# Designing a minibinder for the bacterial acetolactate synthase small subunit

Target sequence: MNVRNHTISLLVKNKPDVLARISGILSAKGFNIENISANVTMNPDITKITMVAKGDTATIVKIEKEMKKLIDVVDVIRVKEKNAIQREMALIRVRIDRETRNNVMKTLDSLRCRVLDESSDRLLLEITGETGEIDQALTALEALGMEDMSRSGVVVL

Starting binder: SDDDDDDDAEFRLVRAIQRAQGAIKFMERMLSSDNFDPDIFEFFLKLLAKRLKKMEPIIDKINNPALRREYRQAKRRYRRLRRAFRRRISQ

The two are predicted to dock like this:
Amino acid sequence: MNVRNHTISLLVKNKPDVLARISGILSAKGFNIENISANVTMNPDITKITMVAKGDTATIVKIEKEMKKLIDVVDVIRVKEKNAIQREMALIRVRIDRETRNNVMKTLDSLRCRVLDESSDRLLLEITGETGEIDQALTALEALGMEDMSRSGVVVL
Amino acid sequence: SDDDDDDDAEFRLVRAIQRAQGAIKFMERMLSSDNFDPDIFEFFLKLLAKRLKKMEPIIDKINNPALRREYRQAKRRYRRLRRAFRRRISQ
């Protein structure tokens, strides 16, 4: 019995209250959701909701069963790690000063962070990658004086 | 008021320890990788040393054994990283 992250995608009808009903089920059943993202698909009547749940295989199977019971859920897709492409994006603001700037910039290059904007005392950064890559970069960015961070959640294909 | 001030100081100390742990994890990964950069590693060593020094008087005044244990662990990992750095740059 191995606890790990499981990714599941829902195709749902694009109705105003569908997300509220899904979150209500997740809360009532106590599922451990690490992140969730929702975006309209190329079909404007359908929204794709991608969730990462922490638990064993029984946990993801239970989530699948509960989601299939919802009237507006069109499909439930368990994402297989082997063949899936998973990405996350984070936006970060980091404080800099004149004395440390060169070492900070060198560090950002090693983390493959993209600088979106620079002022005299702050950098705005973007990083895109797999969840583990972003997690690792955030530990270094925290050490550098990260002031704020916004994270998209997982996009999967 | 005194309880609120202690909570604020404790919260700031938790944040400082988390930042120290982030630096430690980053440096440990660098040692195990093919992409060791001695300038970046030394920069993080100095950052970590400064933060640990600033925490020392605060950790002694806050009565929280768990935070003291985390602080001592961070200091031990810092010393190991410093020794590892010295070995790498002497080669």

All structures and binding effects described here are predicted by computation, and none has been measured in an experiment.

## Across the two binder helices

What is the predicted binding consequence of R19K+D39G+F44E+R51H?

Result: Decline, and a large one. The mutant cannot be placed reliably on the target. In the starting binder, R19 and D39 form salt bridges with target E142 and K106, F44 rests against target T107, A140, A143 and L144, and R51 hydrogen-bonds to the target's A143 backbone. Putting a charge on F44's largely nonpolar patch is a plausible cause, but the swaps are not separated.

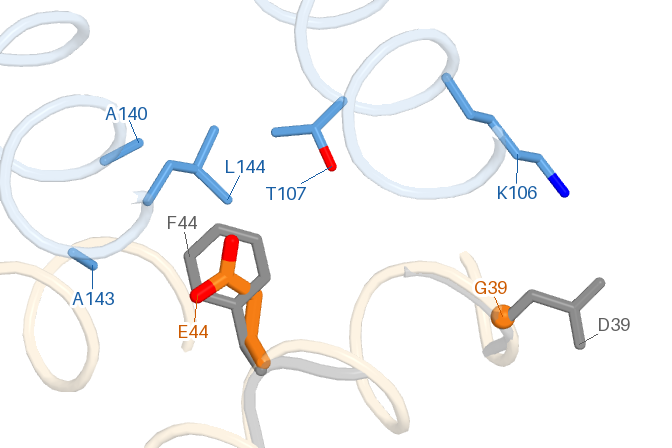
F44E and D39G, overlaid on the earlier pose near target K106, T107 and L144, with old side chains gray, new ones orange and target residues blue. Dashes in these pictures mark polar contacts in a single prediction; the text counts only contacts that most of the models share.

Can A23G+F26L+R29M+F43P out-bind the starting design?

Result: No, it is predicted to fall far short, with no dependable bound structure. On binder helix 1, A23 grazes target T139 and A143, F26 covers T107, L111 and A140, and R29 meets Q136 and hydrogen-bonds to T139. On helix 2, F43 lies against target T100, N103, V104 and L144. The mutant removes both rings, and glycine and proline tend to destabilize helices, so several explanations are possible.

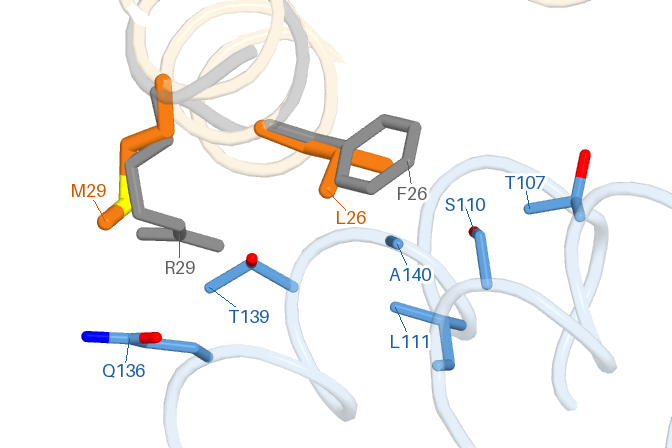
F26L and R29M, overlaid on the earlier pose beside target T107, L111, Q136 and T139.

Does F44N hold onto the target as well as the starting design?

Result: No, its predicted hold is far weaker. This swap alone leaves the binding position uncertain. Asparagine is small and polar, and probably cannot replace the broad nonpolar surface that F44 presents to target T107, A140, A143 and L144.

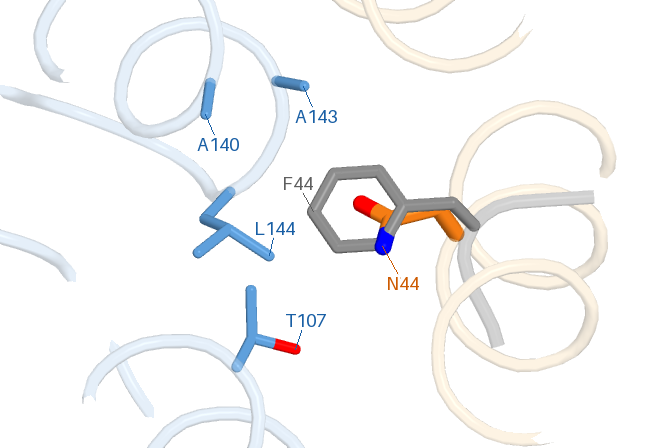
F44N with target T107, A140, A143 and L144.

## Around target E142 and A143

Is R19I+G22E+D39N+R51V worth synthesizing for tighter binding?

Result: No, it is expected to bind much worse, and no convincing complex emerges. The swaps remove the charges that pair with target E142 and K106, along with the side chains that hydrogen-bond to the target backbone at M146 and A143. G22E also puts an acid where glycine sits close to target T139, A140 and A143. Any of these could contribute.

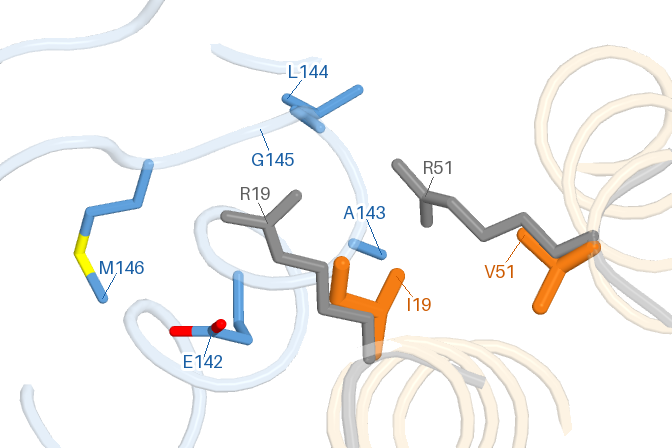
R19I and R51V, overlaid on the earlier pose along target E142 to M146.

Should R51H be a priority when choosing binders to make?

Result: Yes, predicted binding rises, and this mutant becomes the current lead. On helix 2, histidine keeps arginine's hydrogen bond to the target's A143 backbone with a shorter, mostly uncharged side chain. Binder R19 also ends up near target R95, a like charge, so the contacts do not readily explain the gain. The swap is evidently not harmful by itself, although it appears in the first mutant.

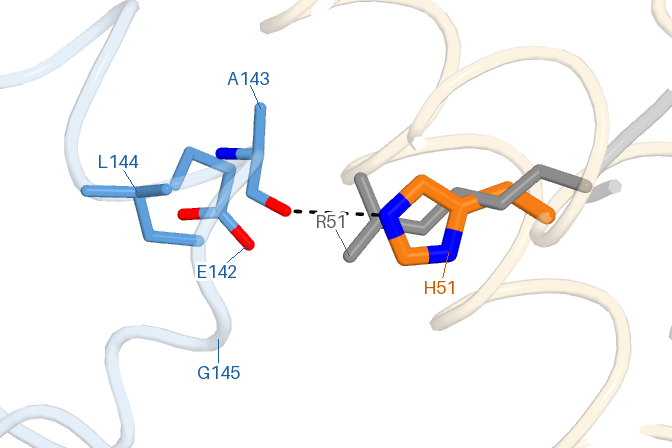
R51H beside target E142, A143, L144 and G145.

What verdict describes the predicted effect of L47M on binding?

Result: Decline. On helix 2, methionine makes fuller contact with target A143 and L144 than leucine does, but H51 loses its hydrogen bond. Binder R19 now bonds to the A143 backbone, while giving up its close fit against target E142 and moving away from R95. The longer side chain may gain local contact at the expense of its neighbors.

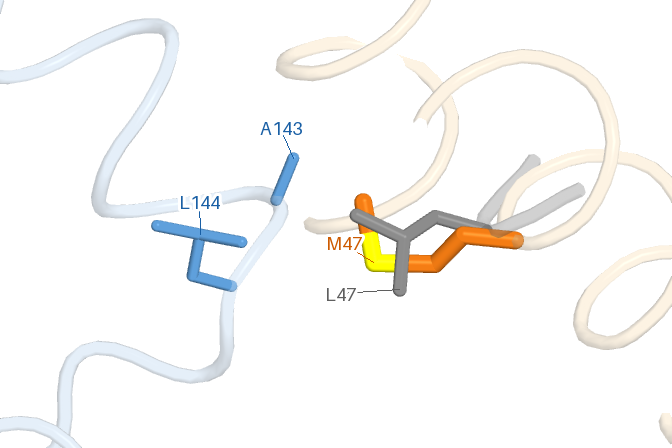
L47M with target A143 and L144.

Can F26Y+I40T+L47Y+H51L out-bind the current lead?

Result: No, it falls far behind in the prediction, without a trustworthy placement. In the lead, F26 touches target L111 and A140, I40 leans on K106, and L47 skims A143 and L144. Leucine at binder position 51 cannot supply histidine's side-chain hydrogen bond, and tyrosine at 47 may be too bulky, though no swap is singled out.

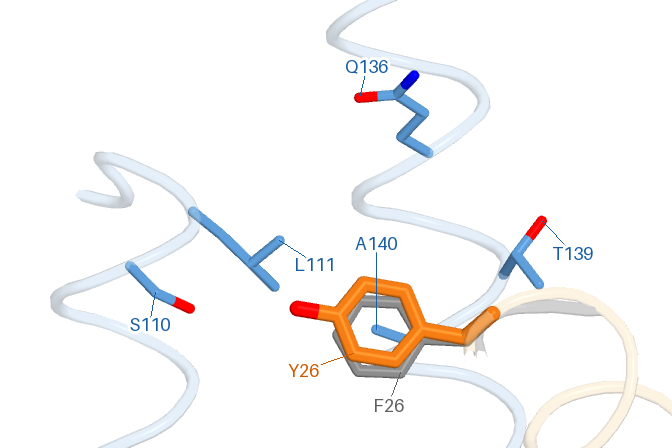
F26Y with target S110, L111, Q136, T139 and A140.

Does A23Q hold onto the target as well as the current lead?

Result: No, it is predicted to hold far less well, and its bound arrangement is unresolved. Binder A23 makes only glancing contact with target T139 and A143. Light contact need not mean spare room, and glutamine may crowd the space between helix 1 and the target.

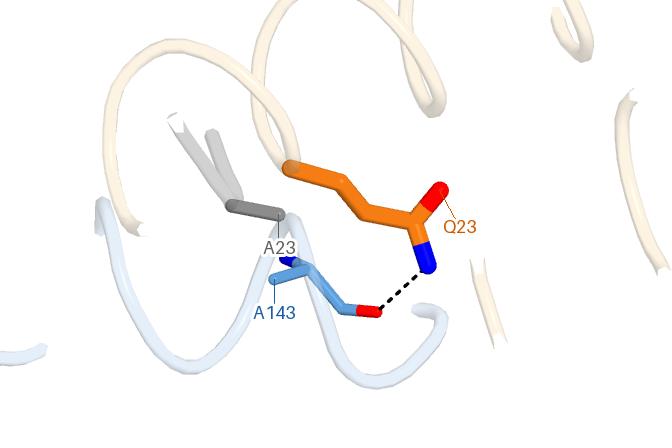
A23Q next to target A143.

Is A23S worth making if the goal is a tighter binder?

Result: No, predicted binding is much worse. Serine brushes target T139 and A143 just as alanine does, yet binder H51 loses its hydrogen bond and R19 moves away from target R95. Size alone is an unlikely explanation for so small a swap. The site may disfavor polar groups, or the helix may depend on alanine's stabilizing effect.

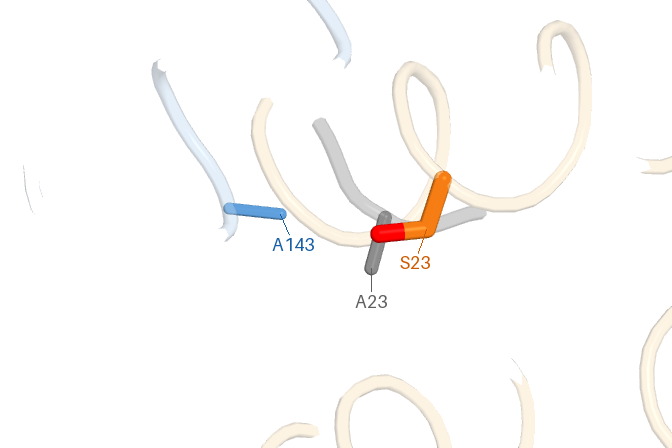
A23S next to target A143.

Does Q18R deserve priority among the binders to make?

Result: Yes, predicted binding improves, and the current lead now carries Q18R+R51H. On helix 1, Q18 only just reaches target E142, whereas arginine lies against it and forms a salt bridge. Binder R15 loses its own bridge to E142, so the gain probably reflects a better-placed positive charge with closer contact.

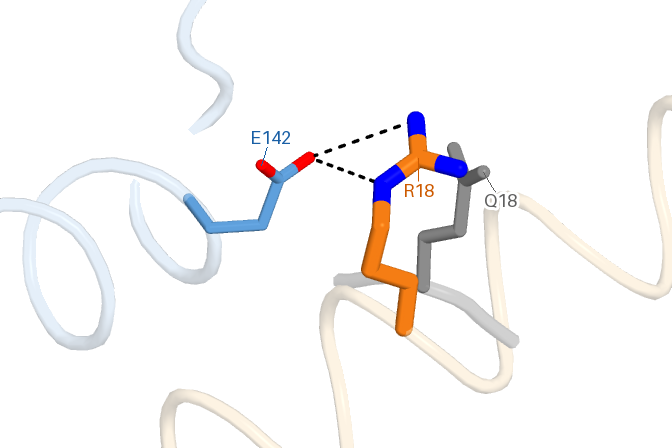
Q18R with target E142.

## The aromatic contacts and their neighbors

What change in binding is predicted for F26Y alone?

Result: None. It performs about as well as the current lead, which keeps F26. Tyrosine touches target L111 and A140 just as phenylalanine does, suggesting that the shared ring does the work and the hydroxyl is merely tolerated.

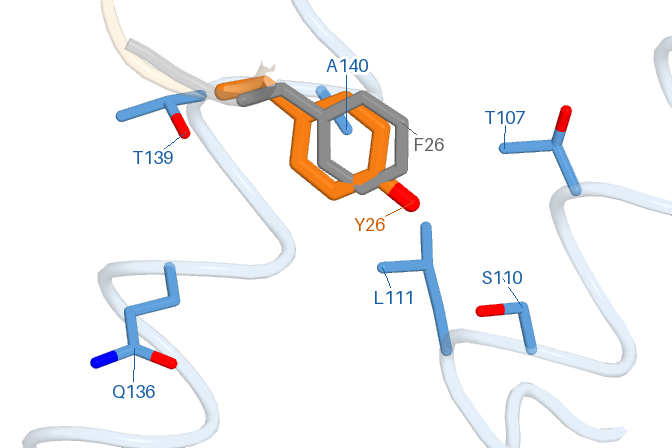
F26Y among target T107, S110, L111, Q136, T139 and A140.

Can F44V bind more tightly than the current lead?

Result: No, it is predicted to fall well short, by a large margin. Valine keeps no lasting contact with the target, leaving F44's site on T107, A140, A143 and L144. Binder F26 picks up target T107, but this does not compensate. Together with F44N, this suggests that position 44 needs bulk and reach as well as nonpolar character.

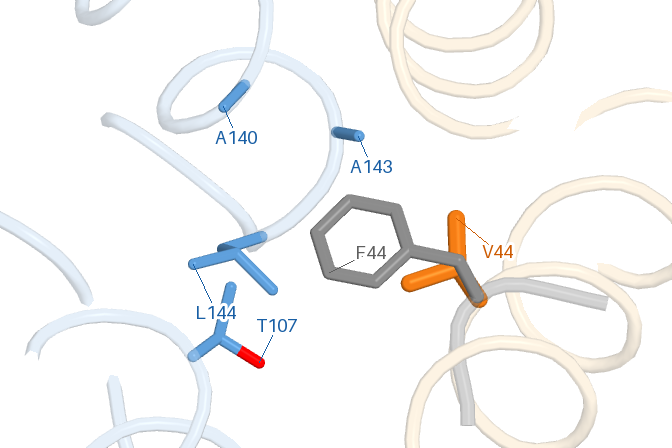
F44V with target T107, A140, A143 and L144.

Does G22A+F26Y+K46Q+L47V hold onto the target as well as the current lead?

Result: Yes, and it is predicted to hold better, so all of these swaps join the lead. A22 fits against target T139, E142 and A143, where glycine offered little contact, and alanine also favors a helix. V47 sits more snugly on target A143 and L144 than leucine, and unlike M47 it leaves H51's hydrogen bond intact. Y26 adds target Q136 to its contacts, while binder position 46 has no persistent target contact before or after. Since F26Y alone is neutral, improved fit at 22 and 47 is a reasonable inference, but neither swap is isolated.

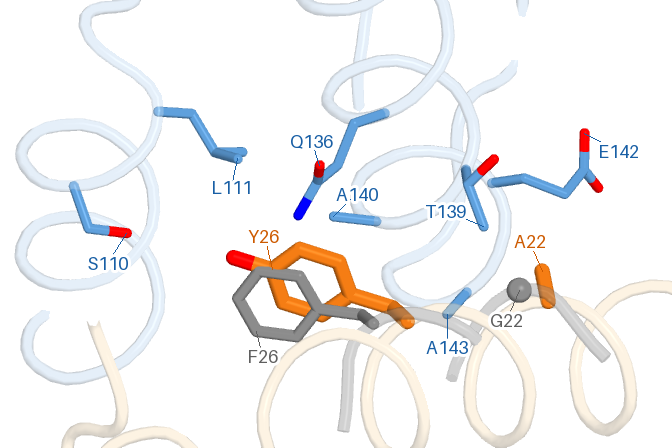
F26Y and G22A with target L111, Q136, T139, A140, E142 and A143.

Is A23K worth synthesizing in pursuit of stronger binding?

Result: No, it is expected to bind far worse, and its position on the target is uncertain. A long, charged side chain replaces an alanine that lightly touches target A143. As with glutamine and serine, the site appears to reject anything larger and more polar than alanine.

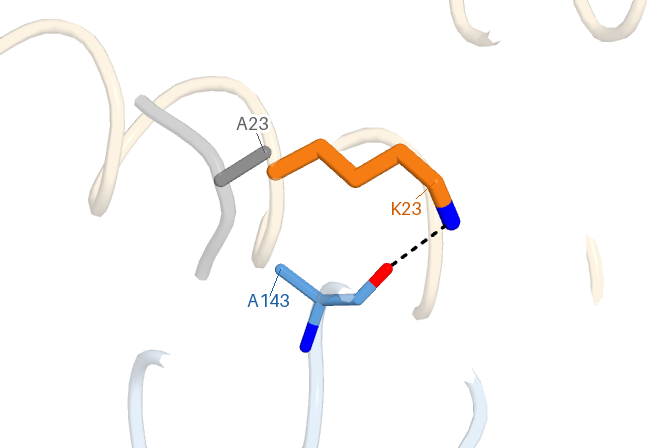
A23K next to target A143.

Should R19E+I40T+F43M+H51Y be prioritized?

Result: No, predicted binding falls sharply, and no reliable complex is found. R19E turns the salt bridge with target E142 into a likely repulsion. I40T shrinks the side chain against target K106, F43M removes the ring on T100, N103, V104 and L144, and H51Y enlarges the hydrogen-bond partner of A143. Their individual costs remain unknown.

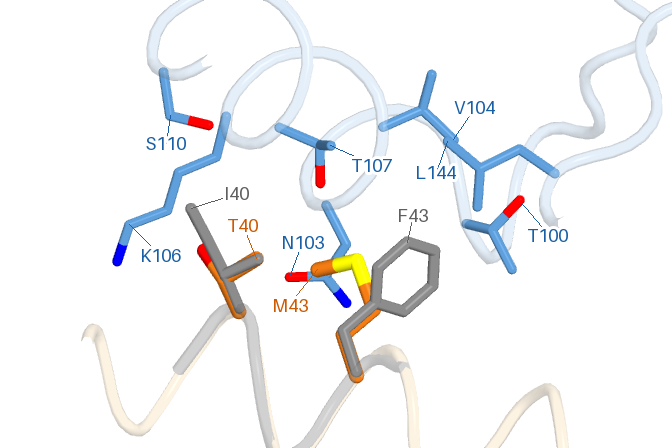
F43M and I40T, overlaid on the earlier pose near target T100, N103, V104, K106 and L144.

## What this target wants from a binder

The best design carries Q18R+G22A+F26Y+K46Q+L47V+R51H. It is predicted to bind far better than the starting binder, with a confidently modelled interface.

Final sequence: SDDDDDDDAEFRLVRAIRRAQAAIKYMERMLSSDNFDPDIFEFFLQVLAKHLKKMEPIIDKINNPALRREYRQAKRRYRRLRRAFRRRISQ

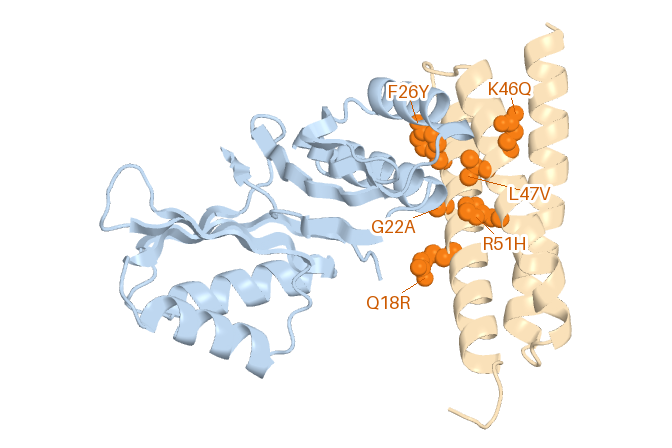
The final complex, with the target pale blue, the binder pale orange and side chains that differ from the start as orange spheres.

The predictions favor an aromatic core. Binder F44 covers target T107, A140, A143 and L144, and replacing it with either a small polar or a small nonpolar residue is very costly. Position 26 accepts phenylalanine or tyrosine against target L111 and A140. F43 covers the patch around target V104 and L144, though it is never changed alone.

Beside the rings, the predictions favor compact side chains. Binder position 23 prefers alanine to every single replacement tried. A22 and V47 fit well around target A143, although their support comes from a combined mutant, and methionine at 47 lowers predicted binding.

Around this core, the favored design pairs R18 and R19 with target E142, pairs D37 and D39 with target K106, and uses H51 to hydrogen-bond to the target's A143 backbone. Of these, only R18 and H51 are supported by single swaps. Binder I40, K25 and R29 add contact with target K106, T139 and Q136, respectively.

The predictions argue most clearly against shrinking F44 or putting larger, polar residues at 23. More tentatively, they disfavor removing or reversing the paired charges and introducing helix-breaking residues at the interface.